The target was FhuC, the iron(3+)-hydroxamate import ATP-binding protein from Pseudomonadota.

Target sequence: MKADRPVLRLDHVRFRHGRRTVLHDLSFAIHAGELTALLGPNGAGKTTLLRLMLGLVQPDTGRVWLDGRPMADWSRREVARRIAYVPQGHVPLFPYTVRDIVGMGRLAETPFAPSLRATDCSAVEHAMAELAITRLAGRPYTDLSGGERQAVLLARALAQGARTLILDEPETGLDHGQKQRLYALLRRLAEQGHAVVATTHDPFQAARVFDRAVLLRDGRIVGDGPAETVLCADMVDRLYAPHGQTAI

Starting binder sequence: SLKEKLEEKLKSHGLEVKVEKLKGLFFLVNNPKSKNPLPYVVVRYDPKTKEFRPKIEVFEEQAEELVKESQ

All structures and effects on binding were computed, not measured.

The first candidate was L15K/P37G/F59L. Binder Leu15 had contacted target Leu93, Pro37 target Tyr85 and Pro87, and Phe59 target Leu54, Leu56 and Tyr85. The predicted interaction was strengthened, and this became the best design so far. Lys15 made no steady contact, Gly37 grazed the target, and Leu59 lay against target Arg51 and Tyr85. Binder His13 and Asn31 gained hydrogen bonds to the backbone of target Leu93 and Val91, respectively. A more flexible loop may have seated better, although no substitution was isolated.

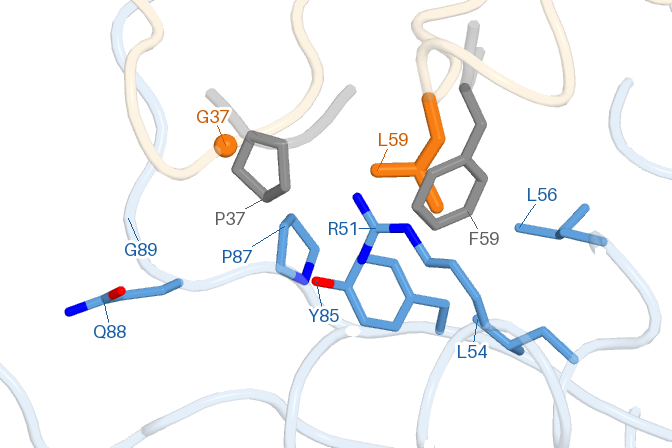
F59L and P37G near target Arg51, Tyr85 and Pro87, with old side chains gray, new ones orange and target residues blue. Throughout, dashed lines are the polar contacts of just the one model drawn; the text counts only contacts that most of the models share.

In V29I/N36S/E69M, binder Val29 had touched target Leu93, Asn36 had touched target Gln88, and Glu69 had formed a salt bridge with target Arg76. The modelled effect was strongly unfavorable, and the substitutions were dropped, since only improvements were kept. Ser36 made marginal contact and Met69 met target Phe112. Ile29 additionally reached target Phe94, while binder Leu10 and Val41 lost that ring, suggesting that the larger side chain disturbed their packing.

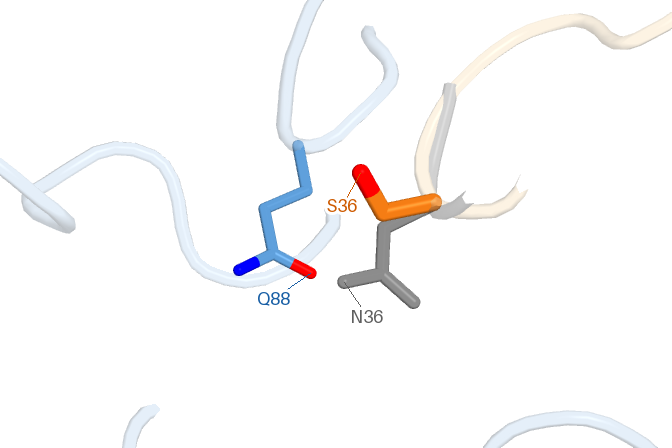
N36S beside target Gln88.

H13E/K55M/Q62I replaced binder His13, bonded to the backbone of target Leu93; Lys55, which touched target Leu107 and bonded to the Pro114 backbone; and Gln62, which touched target Leu56. Predicted affinity improved, and all three substitutions joined the best design so far. Glu13 had no steady contact, Met55 retained Leu107, and Ile62 touched both Leu56 and target Arg76. Binder Lys15 and Val17 now met Leu93. Added nonpolar packing may have outweighed the loss of the hydrogen bonds and of binder Glu69's salt bridge.

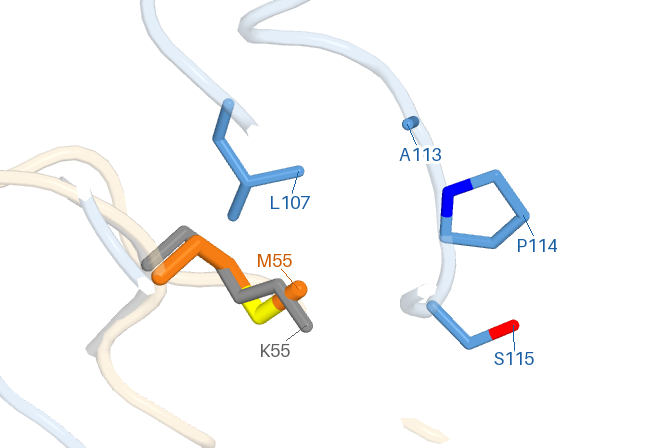
K55M near target Leu107 and Pro114.

F26Y/M55K/I62Q altered binder Phe26, which rested on target Phe112 and Ala113, Met55 on target Leu107, and Ile62 on target Leu56 and Arg76. Against the best design so far, its computed binding was judged worse. Tyr26 bonded to the backbone of Phe112 and Ala113, and Lys55 to that of target Pro114, but Gln62 lost Arg76 and binder Val17 lost target Leu93. Hydrogen bonds, which must compete with water, apparently did not repay the lost packing.

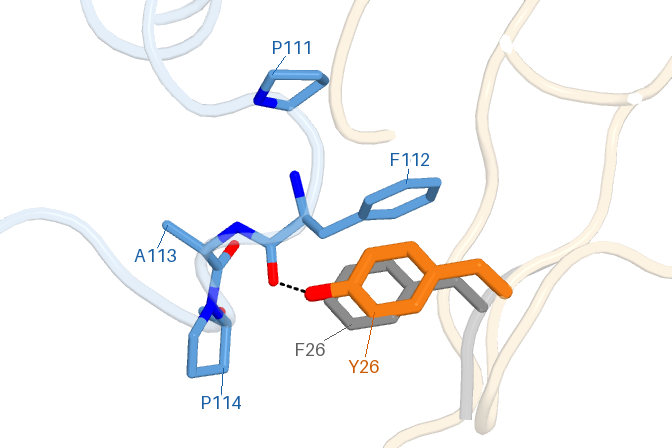
F26Y beside target Phe112 and Ala113.

Before N36E/P54G/L66T, binder Asn36 grazed target Gln88, Pro54 sat against target Phe94 and Tyr96, and Leu66 against target Pro111 and Phe112. Following the substitutions, the complex was predicted to be far less stable. No reliable binding arrangement emerged. Glycine and threonine offer less nonpolar surface to these rings, and glycine may also have loosened the binder's fourth strand.

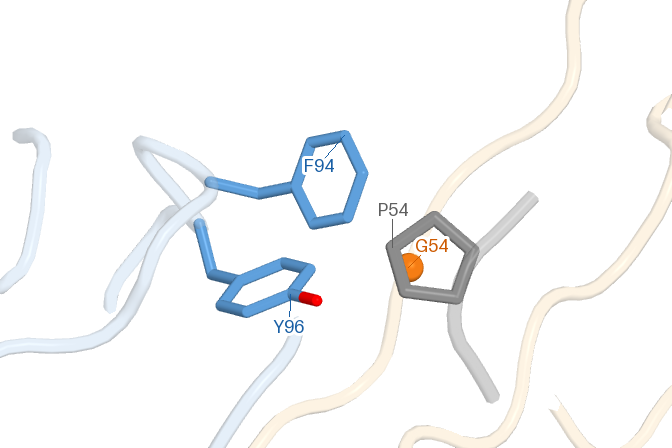
P54G near target Phe94 and Tyr96.

In K15L/N36G/G37P, binder Lys15 had contacted target Leu93, while Asn36 and Gly37 had only brushed the target loop from Pro87 to Gly89. The modelled interaction was greatly weakened, and the binder could not be placed with confidence. Leu15 and Pro37 had both been accommodated in the starting design, so the cause may have involved Gly36 or the changed surroundings; the contacts did not resolve this.

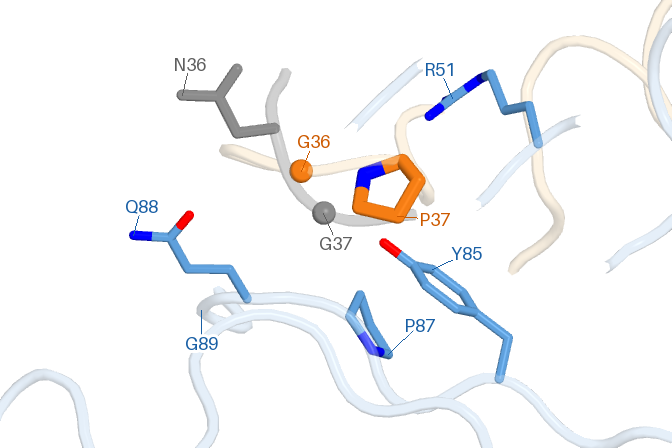
G37P and N36G near target Pro87, Gln88 and Gly89, with the variant laid onto the earlier design's pose.

F26Y/L59F/I62Q changed binder Phe26, on target Phe112 and Ala113; Leu59, on target Tyr85; and Ile62, on target Leu56 and Arg76. The predicted effect was unfavorable. Tyr26 bonded to the Phe112 backbone and Phe59 added target Leu54 and Leu56, but Gln62 kept only Arg76, and binder Val17 lost target Leu93. F26Y and I62Q had now lost together twice, suggesting that at least one of these positions preferred a nonpolar side chain.

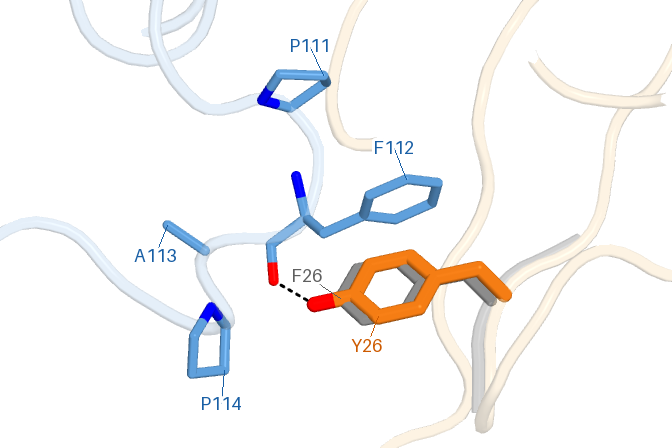
F26Y near target Pro111, Phe112 and Ala113.

In N31M/E57A/L66P, binder Asn31 had bonded to the backbone of target Val91, and Leu66 had covered target Pro111 and Phe112. Binder Glu57 had hydrogen-bonded to target His90 and Tyr96, touched Met104 and formed a salt bridge with Arg156. Predicted affinity fell sharply, and no dependable complex was obtained. Alanine cannot sustain that polar network, methionine cannot replace the amide's hydrogen bond, and proline tends to break helices, so any of the three could have been responsible.

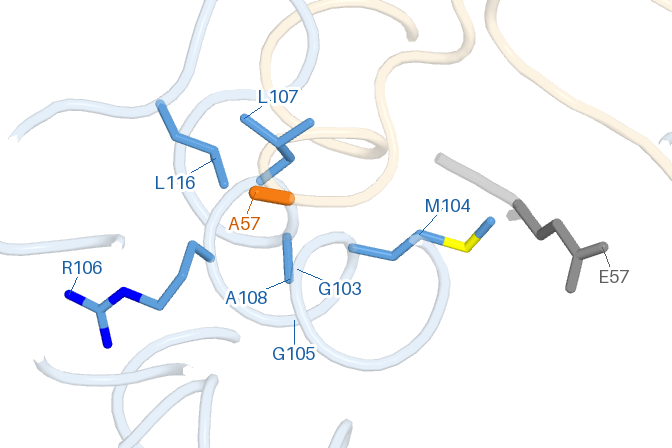
E57A near target Met104 and Leu107, with the variant laid onto the earlier design's pose.

N31H/L38N/E61D replaced binder Asn31, at target Val91 and Leu93; Leu38, against target Tyr85 and Pro87; and Glu61, which touched target Leu56 and paired with Arg51. Its computed binding was judged far worse than that of the best design so far. His31 lacked the backbone hydrogen bond, and Asn38 made no steady contact. Asp61 kept only Leu56, probably being too short to reach Arg51, which paired with binder Glu60 instead. Binder Glu65 also lost its salt bridge to target Arg76.

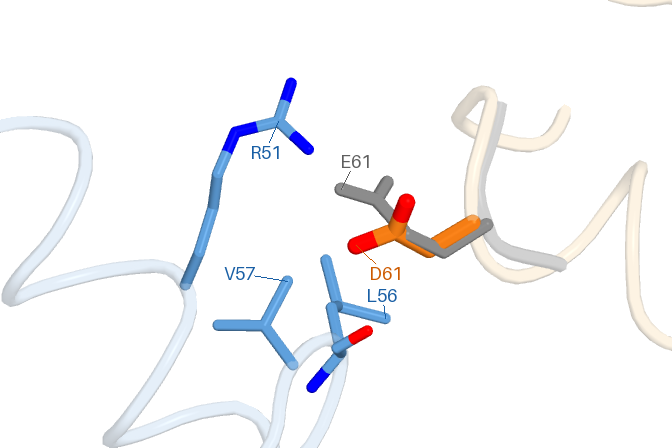
E61D near target Arg51 and Leu56.

Before V43F/R44M/E65M, binder Val43 touched target Phe94, Arg44 touched target Pro114, and Glu65 paired with target Arg76. The resulting complex was predicted to be much less stable. The binder shifted, leaving Phe43 and Met44 without steady partners and Met65 against target Arg76, Arg77 and Ala108. Binder Leu10 lost Phe94, and Lys15 and Val17 lost target Leu93. Excess bulk at position 43 or the missing charge pair may have driven the movement.

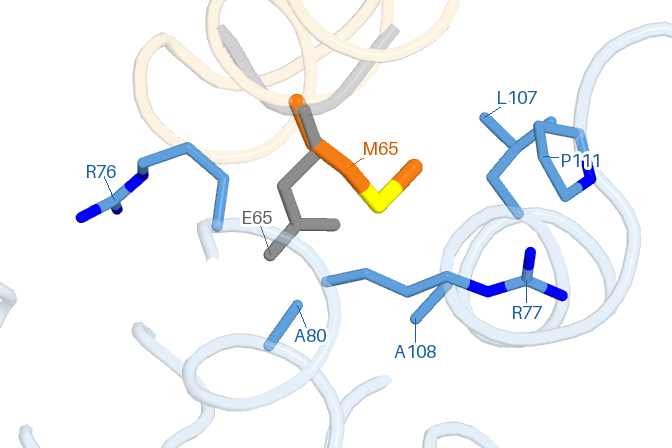
E65M near target Arg76, Arg77 and Ala108, with the old binder laid onto the new pose.

In F26Y/V43T/E65R, binder Phe26 had lain on target Phe112 and Ala113, Val43 on target Phe94, and Glu65 opposite target Arg76. The predicted interaction was much weaker. Tyr26 again bonded to the Phe112 backbone, while Thr43 scarcely reached Phe94. Arg65 bonded to the backbone of target Leu56 but brought a positive charge close to Arg76. Repulsion there and poorer nonpolar packing were plausible causes.

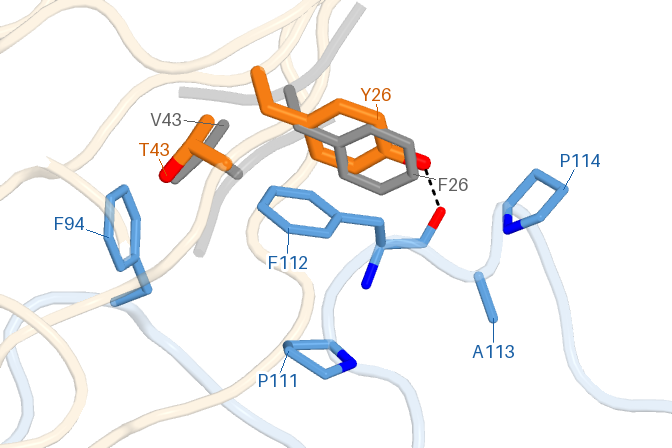
F26Y and V43T with target Phe94, Phe112 and Ala113.

E57Y/L59W/L66N altered binder Glu57, linked to target His90, Tyr96 and Arg156; Leu59, on target Tyr85; and Leu66, on target Pro111 and Phe112. The computed effect was strongly unfavorable, with no trustworthy placement of the binder. Tyrosine removed the charge facing Arg156, tryptophan may have been too large, and asparagine probably suited the nonpolar patch poorly.

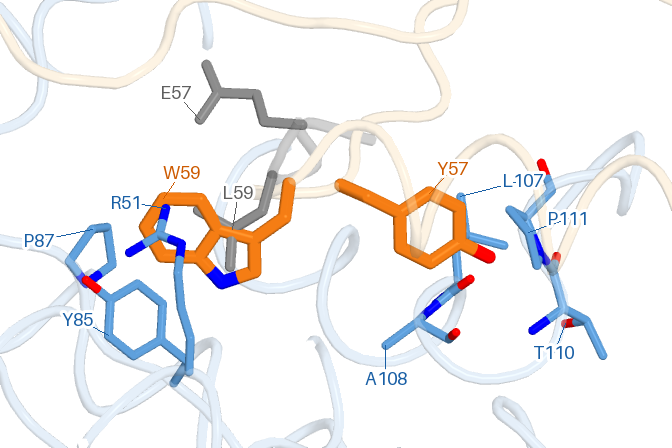
E57Y and L59W near target Tyr85 and Leu107, with the variant laid onto the earlier design's pose.

In L22A/E65G/E69L, binder Leu22 and Glu69 had both touched target Phe112, and Glu65 had paired with target Arg76. Modelled affinity dropped steeply. Ala22 still reached Phe112, but neither Gly65 nor Leu69 held a steady contact. The lost salt bridge and thinner cover on Phe112 likely contributed, and glycine may have destabilized the binder's second helix.

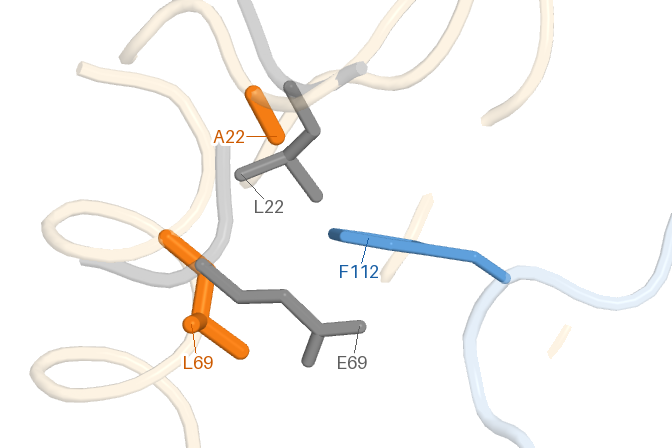
L22A and E69L beside target Phe112.

L22Q/E61Y/E65L replaced binder Leu22, on target Phe112, and Glu61 and Glu65, the partners of target Arg51 and Arg76, respectively. Compared with the best design so far, its predicted binding was judged far worse. No confident arrangement was found, plausibly because both arginines lost their counter-charges while a polar amide was introduced beside Phe112.

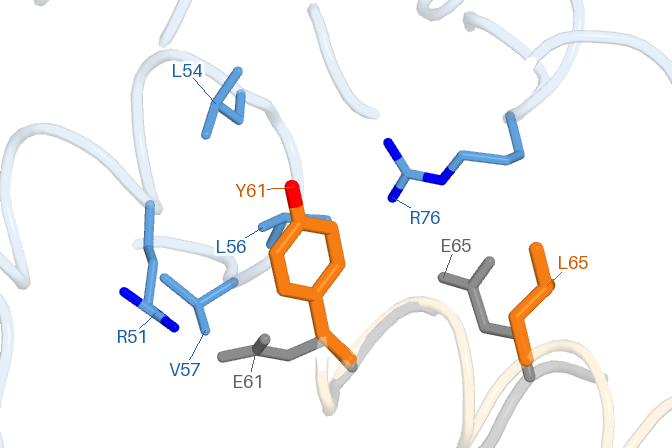
E61Y and E65L near target Arg51, Leu56 and Arg76, with the variant laid onto the earlier design's pose.

Before V17A/L38K/E61N, binder Val17 touched target Leu93, Leu38 touched target Tyr85 and Pro87, and Glu61 paired with target Arg51. Following these substitutions, the modelled complex was far less stable. Ala17 and Lys38 had no steady contacts, and Asn61 retained only target Leu56. As with N31H/L38N/E61D, losing both the leucine packing and Glu61's salt bridge probably contributed, but their effects could not be separated.

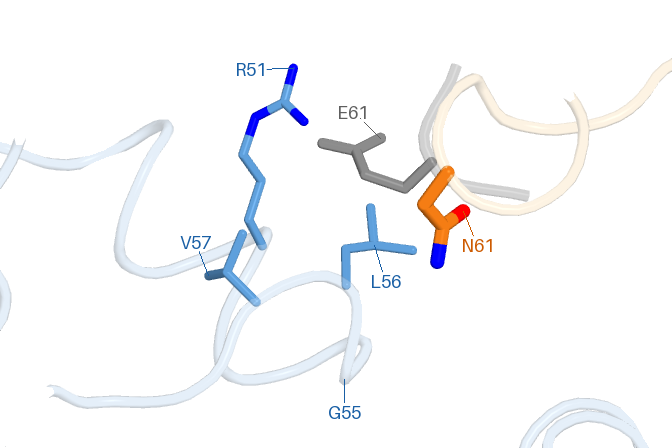
E61N near target Arg51 and Leu56.

The best design overall was the third candidate, carrying H13E/L15K/P37G/K55M/F59L/Q62I relative to the start. It was predicted to bind far better than the starting design, with a confidently modelled interface.

Final binder sequence: SLKEKLEEKLKSEGKEVKVEKLKGLFFLVNNPKSKNGLPYVVVRYDPKTKEFRPMIEVLEEIAEELVKESQ

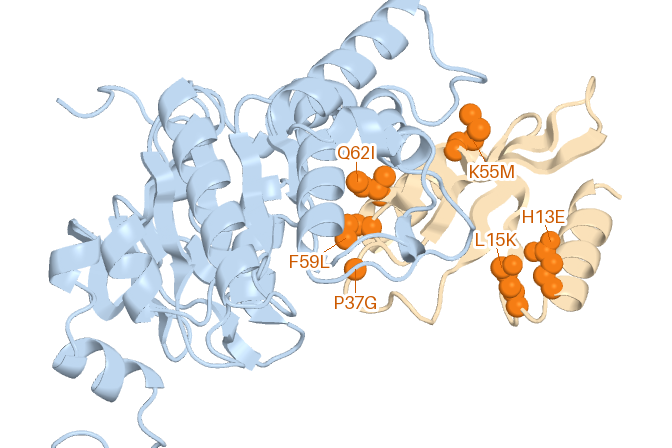
The final complex, with the target pale blue, the binder pale orange and side chains differing from the start as orange spheres.

Because substitutions came in groups, individual preferences remained inferences. The predictions favored nonpolar cover on the target's exposed loops: binder Val17 and Val41 at Leu93; Leu10, Val43 and Pro54 at Phe94; Leu22, Phe26 and Leu66 at Phe112; and Leu38 and Leu59 at Tyr85. Binder Met55 and Ile56 extended this packing to target Leu107, and Ile62 to target Leu56. The favored polar anchors were binder Glu57, Glu61 and Glu65, opposite target Arg156, Arg51 and Arg76, respectively, along with binder Asn31 at the backbone of target Val91. Changes to avoid, by these predictions, were shortening, neutralizing or reversing those acids, trading nonpolar packing for extra hydrogen bonds, adding bulk near target Phe94, and placing glycine or proline within the binder's second helix.